# Reshaping a nanobody against a bacterial carrier domain

The surface covered by this nanobody lay across short helices and their flanking loops on a bacterial carrier domain-containing protein. It mixed greasy side chains with polar and charged ones.

Target sequence: MGHAGRVRATFLDLVQTSDAAPPPDPFVRDIVDILRRVSRLPIEPTLDSELLADLGFDSLQVLELVGEIEDHFKITVPPNDLARVRTVAQVAAEVRALVATPERRA

Starting nanobody: QVQLQESGGGLEQAGDSLRLSCAASGLTVIDYTMGWFRQAPGKEREFVAYIRGGSDSTYYTNSVKGRFTISRDNAKNTVYLQMNSLKPEDTAVYYCARINPSAWNILSDEDNYWGQGTQVTVSS

Predicted complex (target, then binder):
């Protein structure tokens, strides 16, 4: 079972198929909580919110977000995967894909 | 004109320690976010660590937490990366950078000032 290969394919597939706003779910709620902890501003993220353009994140905060996501969900995010996502919904879709095929699950 | 010069790279055994230095001219390292990045053969350049200007807050990619420490010596205008417990997967060219936090892509050459890199090779 090629975890790295499955992770890459699953991420791209989910991004392409998740253009509709998904219902609130545990991943979205947890992602929003992490976003609020990392943000220097009081924010109210929605699924369509763009991290940089709408929520005021800088690129360093995106790196911090990746680290917090990895710690919370017990996953390894491939380098640069989050460079291609821009919205909260896209982040949530990537996290869901990685949790389904984690390289670092106990 | 901004110049960043890395040094201290070399060939190490797994488990060894190594300290990289980044001497800066044309900027004052305390005023800017400075960072280390690395690029392994056949891979994209990846973030390793940064230290924010002014506040000295630091952040590390998870694969190096507990093993690597970023610091700076403001009197020498130099940034350091102390690398302990080296592993073969740490093998890469290491780049020092003055990071522009407003850039969309922190890895972009256009928005950051980069050094020329120093090679670190870790054999098992």
């Amino acid at each position: 079972m090629g975890h790295a290969g499955r992770v890459r394919a699953t991420f791209l597939d989910l991004v392409q198929t998740s253009d509709a706003a998904p219902p609130p779910d545990p991943f979205v709620r947890d992602i929003v909580d992490i976003l609020r902890r990392v943000s220097r501003l009081p924010i109210e993220p929605t699924l369509d919110s763009e991290l940089l353009a709408d929520l005021g994140f800088d690129s360093l905060q995106v790196l911090e977000l990746v680290g917090e996501i990895e710690d919370h969900f017990k996953i390894t995010v491939p380098p640069n995967d989050l460079a291609r996502v821009r919205t909260v919904a896209q982040v949530a879709a990537e996290v869901r894909a990685l949790v389904a095929t984690p390289e670092r699950r106990a | 004109q901004v110049q960043l010069q890395e040094s201290g790279g070399g060939l190490e055994q797994a488990g060894d320690s190594l300290r990289l230095s980044c001497a800066a001219s044309g900027l004052t390292v305390i005023d800017y976010t400075m960072g280390w990045f690395r690029q392994a053969p056949g891979k994209e350049r990846e973030f390793v660590a940064y230290i924010r200007g002014g506040s000295d807050s630091t952040y590390y990619t998870n694969s190096v937490k507990g093993r690597f420490t970023i610091s700076r010596d403001n009197a020498k205008n130099t940034v350091y990366l102390q690398m302990n417990s080296l592993k073969p997967e740490d093998t890469a060219v290491y780049y020092c950078a003055r990071i522009n936090p407003s850039a969309w892509n922190i890895l972009s050459d256009e928005d950051n000032y980069w050094g020329q890199g120093t090679q670190v090779t870790v054999s098992s």

Residues were numbered sequentially along each chain, without an antibody numbering scheme. All structures, and the effect of every replacement, were predicted rather than measured. Each design was made from, and compared with, the reference: the best sequence up to that point. The first reference was the starting nanobody, which the model could not place reliably on the target.

## Design 1: Y59R

With Y59R, in the binder's CDR2 loop, predicted affinity decreased. An aromatic ring gave way to a long, positively charged side chain. Neither version had a dependable binding pose, so no contact could account for the loss.

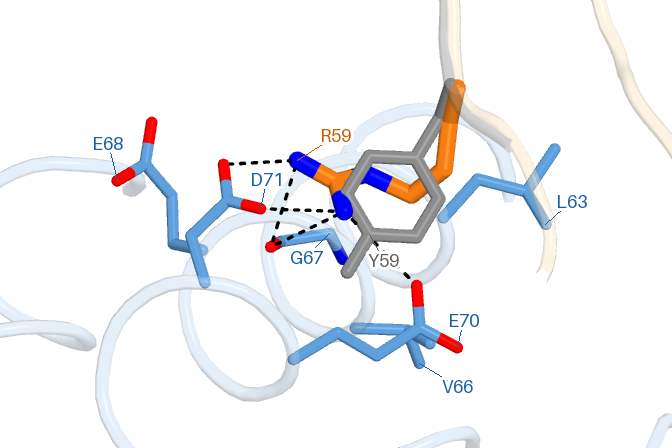
Y59R near target L63, G67, E70 and D71, with the old binder laid onto the new pose; in close-ups the old side chain is gray, the new one orange and the target's residues blue. Each close-up shows one of several predicted models, with close polar atoms joined by dashes; the text follows the consensus of the predictions, so the two can differ.

## Design 2: Y50L

Y50L, also in CDR2, was predicted to bind worse. Leucine kept some of tyrosine's hydrophobic character but lacked its ring and hydroxyl. The pose stayed uncertain, leaving the cause open.

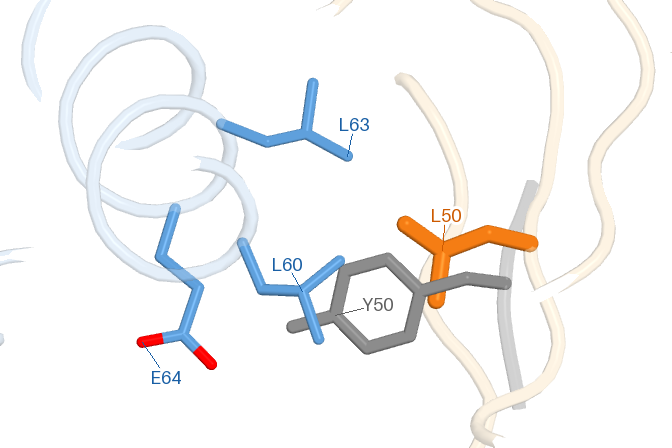
Y50L with target L60, L63 and E64.

## Design 3: Y50S

Y50S left predicted affinity about the same. Serine offered a hydroxyl on a much shorter side chain, and the nanobody still found no settled position.

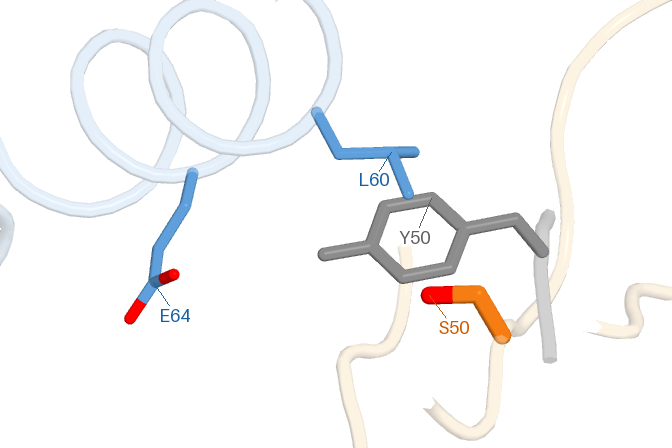
Y50S with target L60 and E64.

## Design 4: Y50N

Y50N, which put a small polar amide at the same position, made little predicted difference. A tie between two poorly placed binders said little about what this position would need in a well-formed interface.

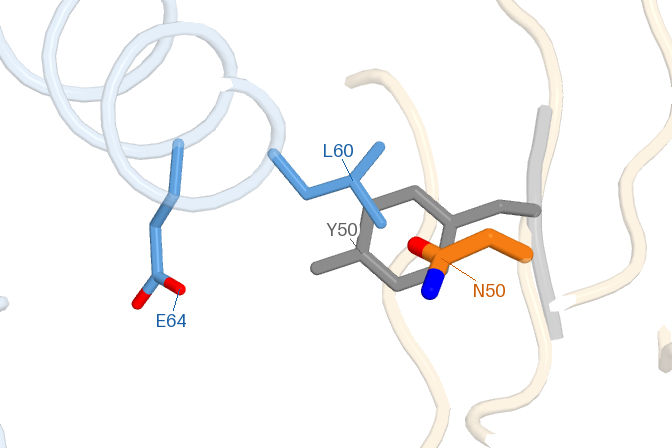
Y50N with target L60 and E64.

## Design 5: R52L, Y59G, I99L and L107I

Combining R52L and Y59G in CDR2 with I99L and L107I in CDR3 gave a predicted loss. The binder shed a positive charge and a ring, and changed the branching of two aliphatic side chains. Without a reliable pose, the effect could not be traced to any one replacement.

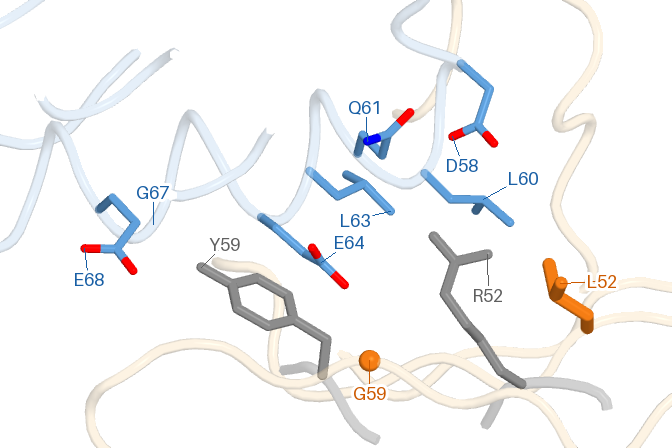
R52L and Y59G with target D58, L60, L63 and E64.

## Design 6: Y50K, R52Y, Y59L and W104L

A nanobody carrying Y50K, R52Y and Y59L in CDR2 and W104L in CDR3 was less likely to bind, by the model. The changes moved a positive charge and rearranged much of the aromatic surface. Its placement remained unresolved, and their effects could not be separated.

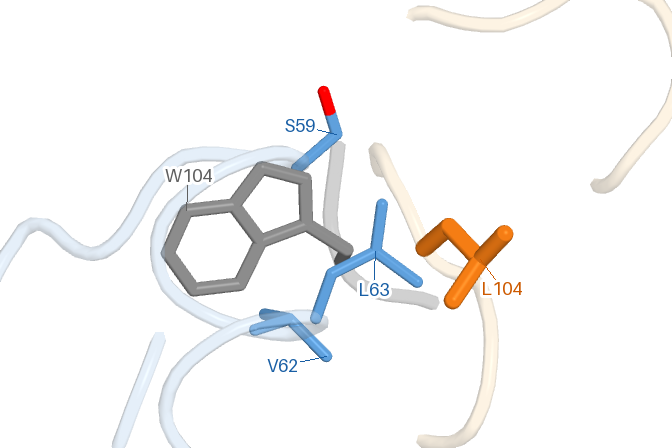
W104L with target S59, V62 and L63, the old binder laid onto the new pose.

## Design 7: T33W

T33W, in CDR1, lowered predicted affinity. Tryptophan is far bulkier than threonine and may have been hard to accommodate, though there was no trustworthy pose to show this. The starting nanobody remained the reference.

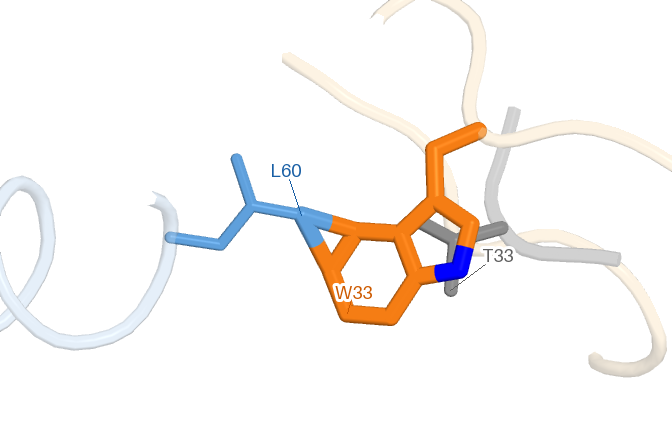
T33W with target L60.

## Design 8: Y59F

Y59F was predicted to bind better and became the reference. Removing only the hydroxyl gave a well-defined complex, with the binder's F59 resting against target L63 and E64. A nonpolar ring plausibly suited the leucine and the carbon portion of the glutamate side chain. Since the earlier pose was uncertain, the reason so small a change mattered remained unclear.

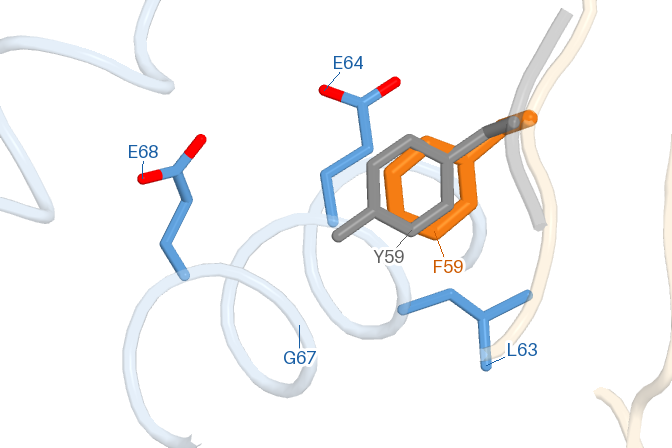
Y59F with target L63, E64, G67 and E68.

## Design 9: P101E

P101E, in CDR3, brought a predicted gain and was carried forward. The proline had lain against target D58 and L60 while its backbone hydrogen-bonded to target S59. Glutamate kept the L60 contact and the S59 bonds, but set a negative charge near the acidic D58, which would normally be unfavorable. The contacts did not explain the gain; releasing proline's constraint on the loop was one possibility.

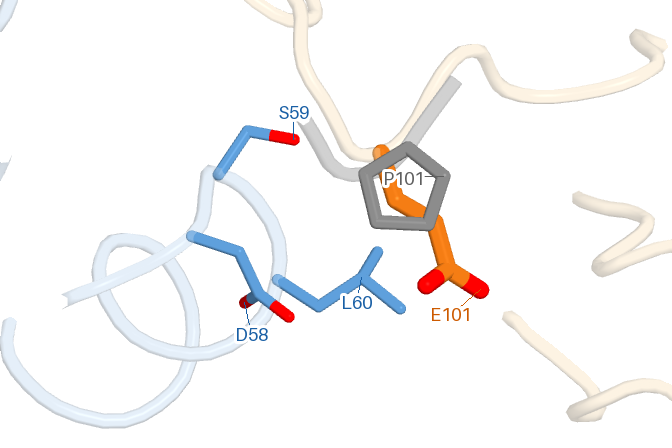
P101E with target D58, S59 and L60.

## Design 10: F59Y

Restoring tyrosine with F59Y left predicted affinity essentially unchanged. The ring still met target E64 and its hydroxyl bonded to that residue's backbone, but the contact with target L63 disappeared. Elsewhere, binder R52 gained a salt bridge to target D58, while binder W104 lost touch with target A83.

These shifts may have cancelled out. Phenylalanine stayed in the reference, but its earlier advantage did not hold with E101 present: the value of a replacement depended on the surrounding sequence.

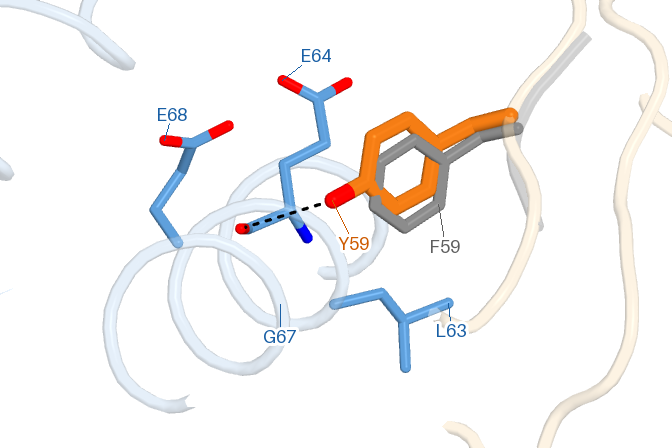
F59Y with target L63, E64, G67 and E68.

## Design 11: Y50K, F59R, S102P and L107G

Together, Y50K, F59R, S102P and L107G caused a large predicted loss, and the complex lost its definition. In the reference, binder Y50 had leaned on target L60 and L63 and hydrogen-bonded to E64, while binder F59 covered L63 and E64. In CDR3, S102 had only grazed target S59, and L107 had met target P79. Putting charged side chains against the leucines was a plausible cause, but the CDR3 changes could also have contributed.

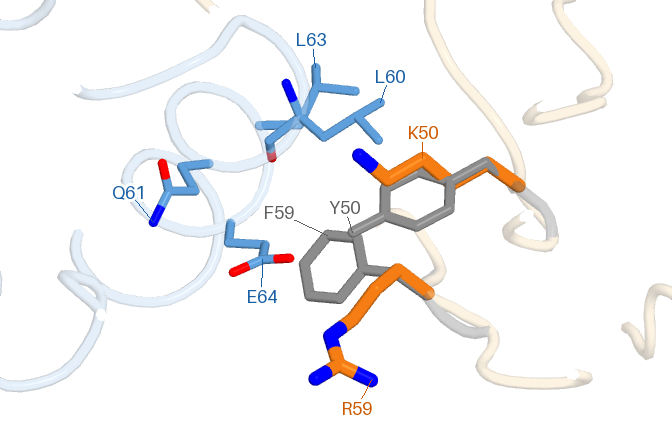
F59R and Y50K with target L60, L63 and E64, the variant laid onto the earlier design's pose.

## Design 12: T33I, R52T, E101D and L107I

The set T33I, R52T, E101D and L107I was predicted to bind far worse, with no dependable placement. Binder T33, R52 and E101 had all touched target L60, and binder L107 had touched P79. R52 had also formed a salt bridge with target E64, despite lying near the positive target R40. Losing that bridge while reshaping the surroundings of L60 may have been too disruptive, although no replacement was tested alone.

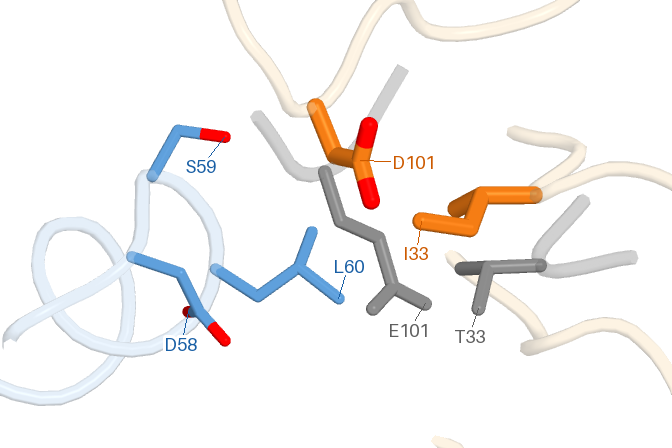
E101D and T33I with target D58, S59 and L60.

## Design 13: I99R

Predicted affinity fell sharply with I99R, in CDR3. The isoleucine had made a hydrophobic contact with target L60, and with arginine the model no longer settled on a pose. A long, charged side chain probably fitted poorly there, since burying a charge beside a leucine is costly.

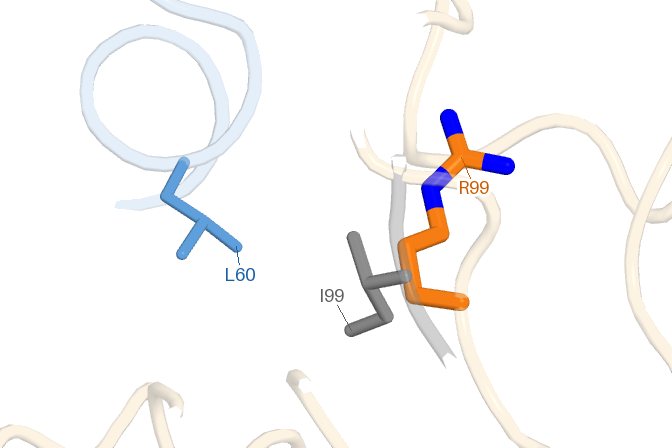
I99R with target L60.

## Design 14: F59L

F59L was about as likely to bind as the reference, by the model, and was not adopted. Leucine met target L63 and E64 just as phenylalanine had. This suggested that nonpolar bulk was enough at this position, with no need for a ring.

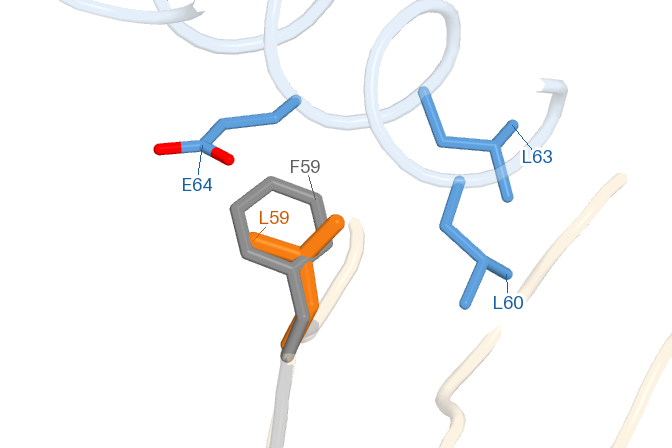
F59L with target L60, L63 and E64.

## Design 15: S102E, W104F, I106P and L107N

The CDR3 replacements S102E, W104F, I106P and L107N produced a large predicted gain, and all four entered the reference.

Binder W104 had contacted target L52, A83, V85 and R86. The smaller F104 kept L52 and A83, gave up the other two and reached L51 and V62, perhaps fitting this hydrophobic patch more closely. Binder P106 retained isoleucine's contacts with target S59 and L63 and added V62. Binder N107 traded leucine's contact with target P79 for contact and a hydrogen bond with N80, a natural pairing of polar amides. Binder E102 had no lasting partner, where serine had just brushed target S59.

Elsewhere, framework E44 gained a salt bridge to target R84. Binder A103 formed a backbone hydrogen bond with target S59, while binder E101 lost part of its bonding to that serine. The loop appeared to have reseated as a whole, so no single replacement could take the credit.

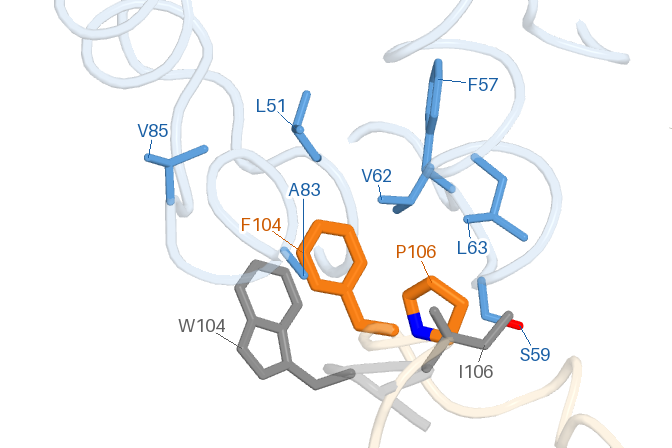
W104F and I106P with target L51, S59, V62, L63 and A83.

## Design 16: P106G

P106G was predicted to bind much worse, leaving the pose uncertain. Proline's ring had sat against target S59, V62 and L63. Glycine removed that surface and allowed the backbone far more freedom, and either effect could have caused the loss. The comparison favored proline over glycine but did not show how much it had added over isoleucine.

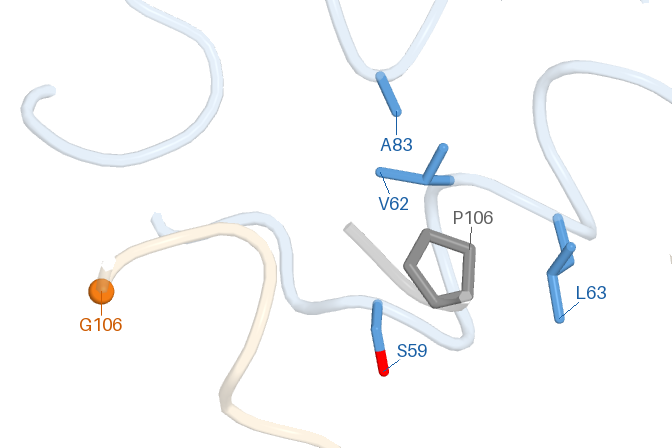
P106G with target S59, V62, L63 and A83, the variant laid onto the earlier design's pose.

## Design 17: Y50D

With Y50D, predicted affinity dropped steeply and the model could no longer place the binder reliably. Tyrosine had covered target L60 and L63 and hydrogen-bonded to E64. Aspartate probably offered the leucines little while bringing a like charge toward E64. Serine and asparagine had made little difference here, but they were uncharged and were tried before there was a defined interface to lose.

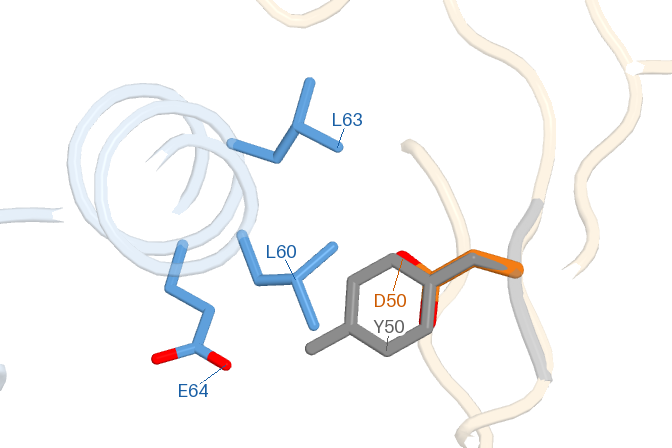
Y50D with target L60, L63 and E64, the variant laid onto the earlier design's pose.

## The best design and what the target favored

Design 15 was the best overall, carrying Y59F, P101E, S102E, W104F, I106P and L107N. It had a confidently modelled interface and was predicted to bind far better than the starting nanobody.

Final nanobody: QVQLQESGGGLEQAGDSLRLSCAASGLTVIDYTMGWFRQAPGKEREFVAYIRGGSDSTFYTNSVKGRFTISRDNAKNTVYLQMNSLKPEDTAVYYCARINEEAFNPNSDEDNYWGQGTQVTVSS

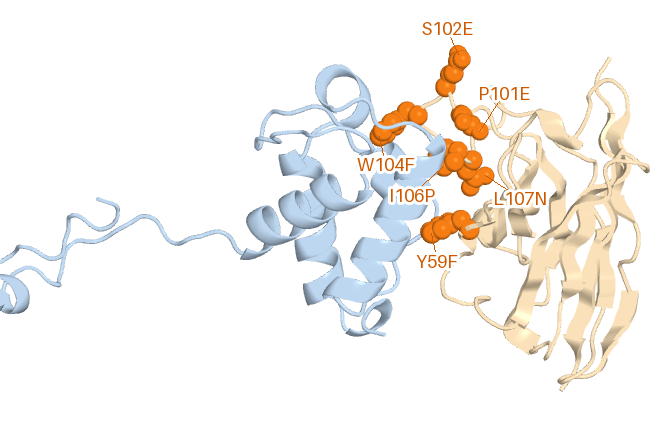
The whole final complex, with the target pale blue, the binder pale orange and side chains that differ from the start as orange spheres.

The predictions favored nonpolar cover for target L60 and L63, supplied by binder residues including T33, F47, Y50, F59 and P106. Tyrosine suited position 50, where it also hydrogen-bonded to target E64. Position 59 accepted phenylalanine, leucine or tyrosine once E101 was present.

In CDR3, the favored combination placed F104 against target L51, L52, V62 and A83, a compact proline at 106, and a polar N107 beside target N80. The backbone at binder positions 100, 101 and 103 held target S59, and glutamate was preferred to proline at 101 for reasons the contacts left unclear. The framework added polar links, from E44 to target N80 and R84 and from N62 to target E70 and D71, though neither position was varied.

The predictions argued against glycine at binder position 106 and, less clearly, the bulk of tryptophan at 33. Above all, they disfavored replacing the hydrophobic side chains that faced the target's leucines with charged ones, as with aspartate at 50 or arginine at 59 or 99.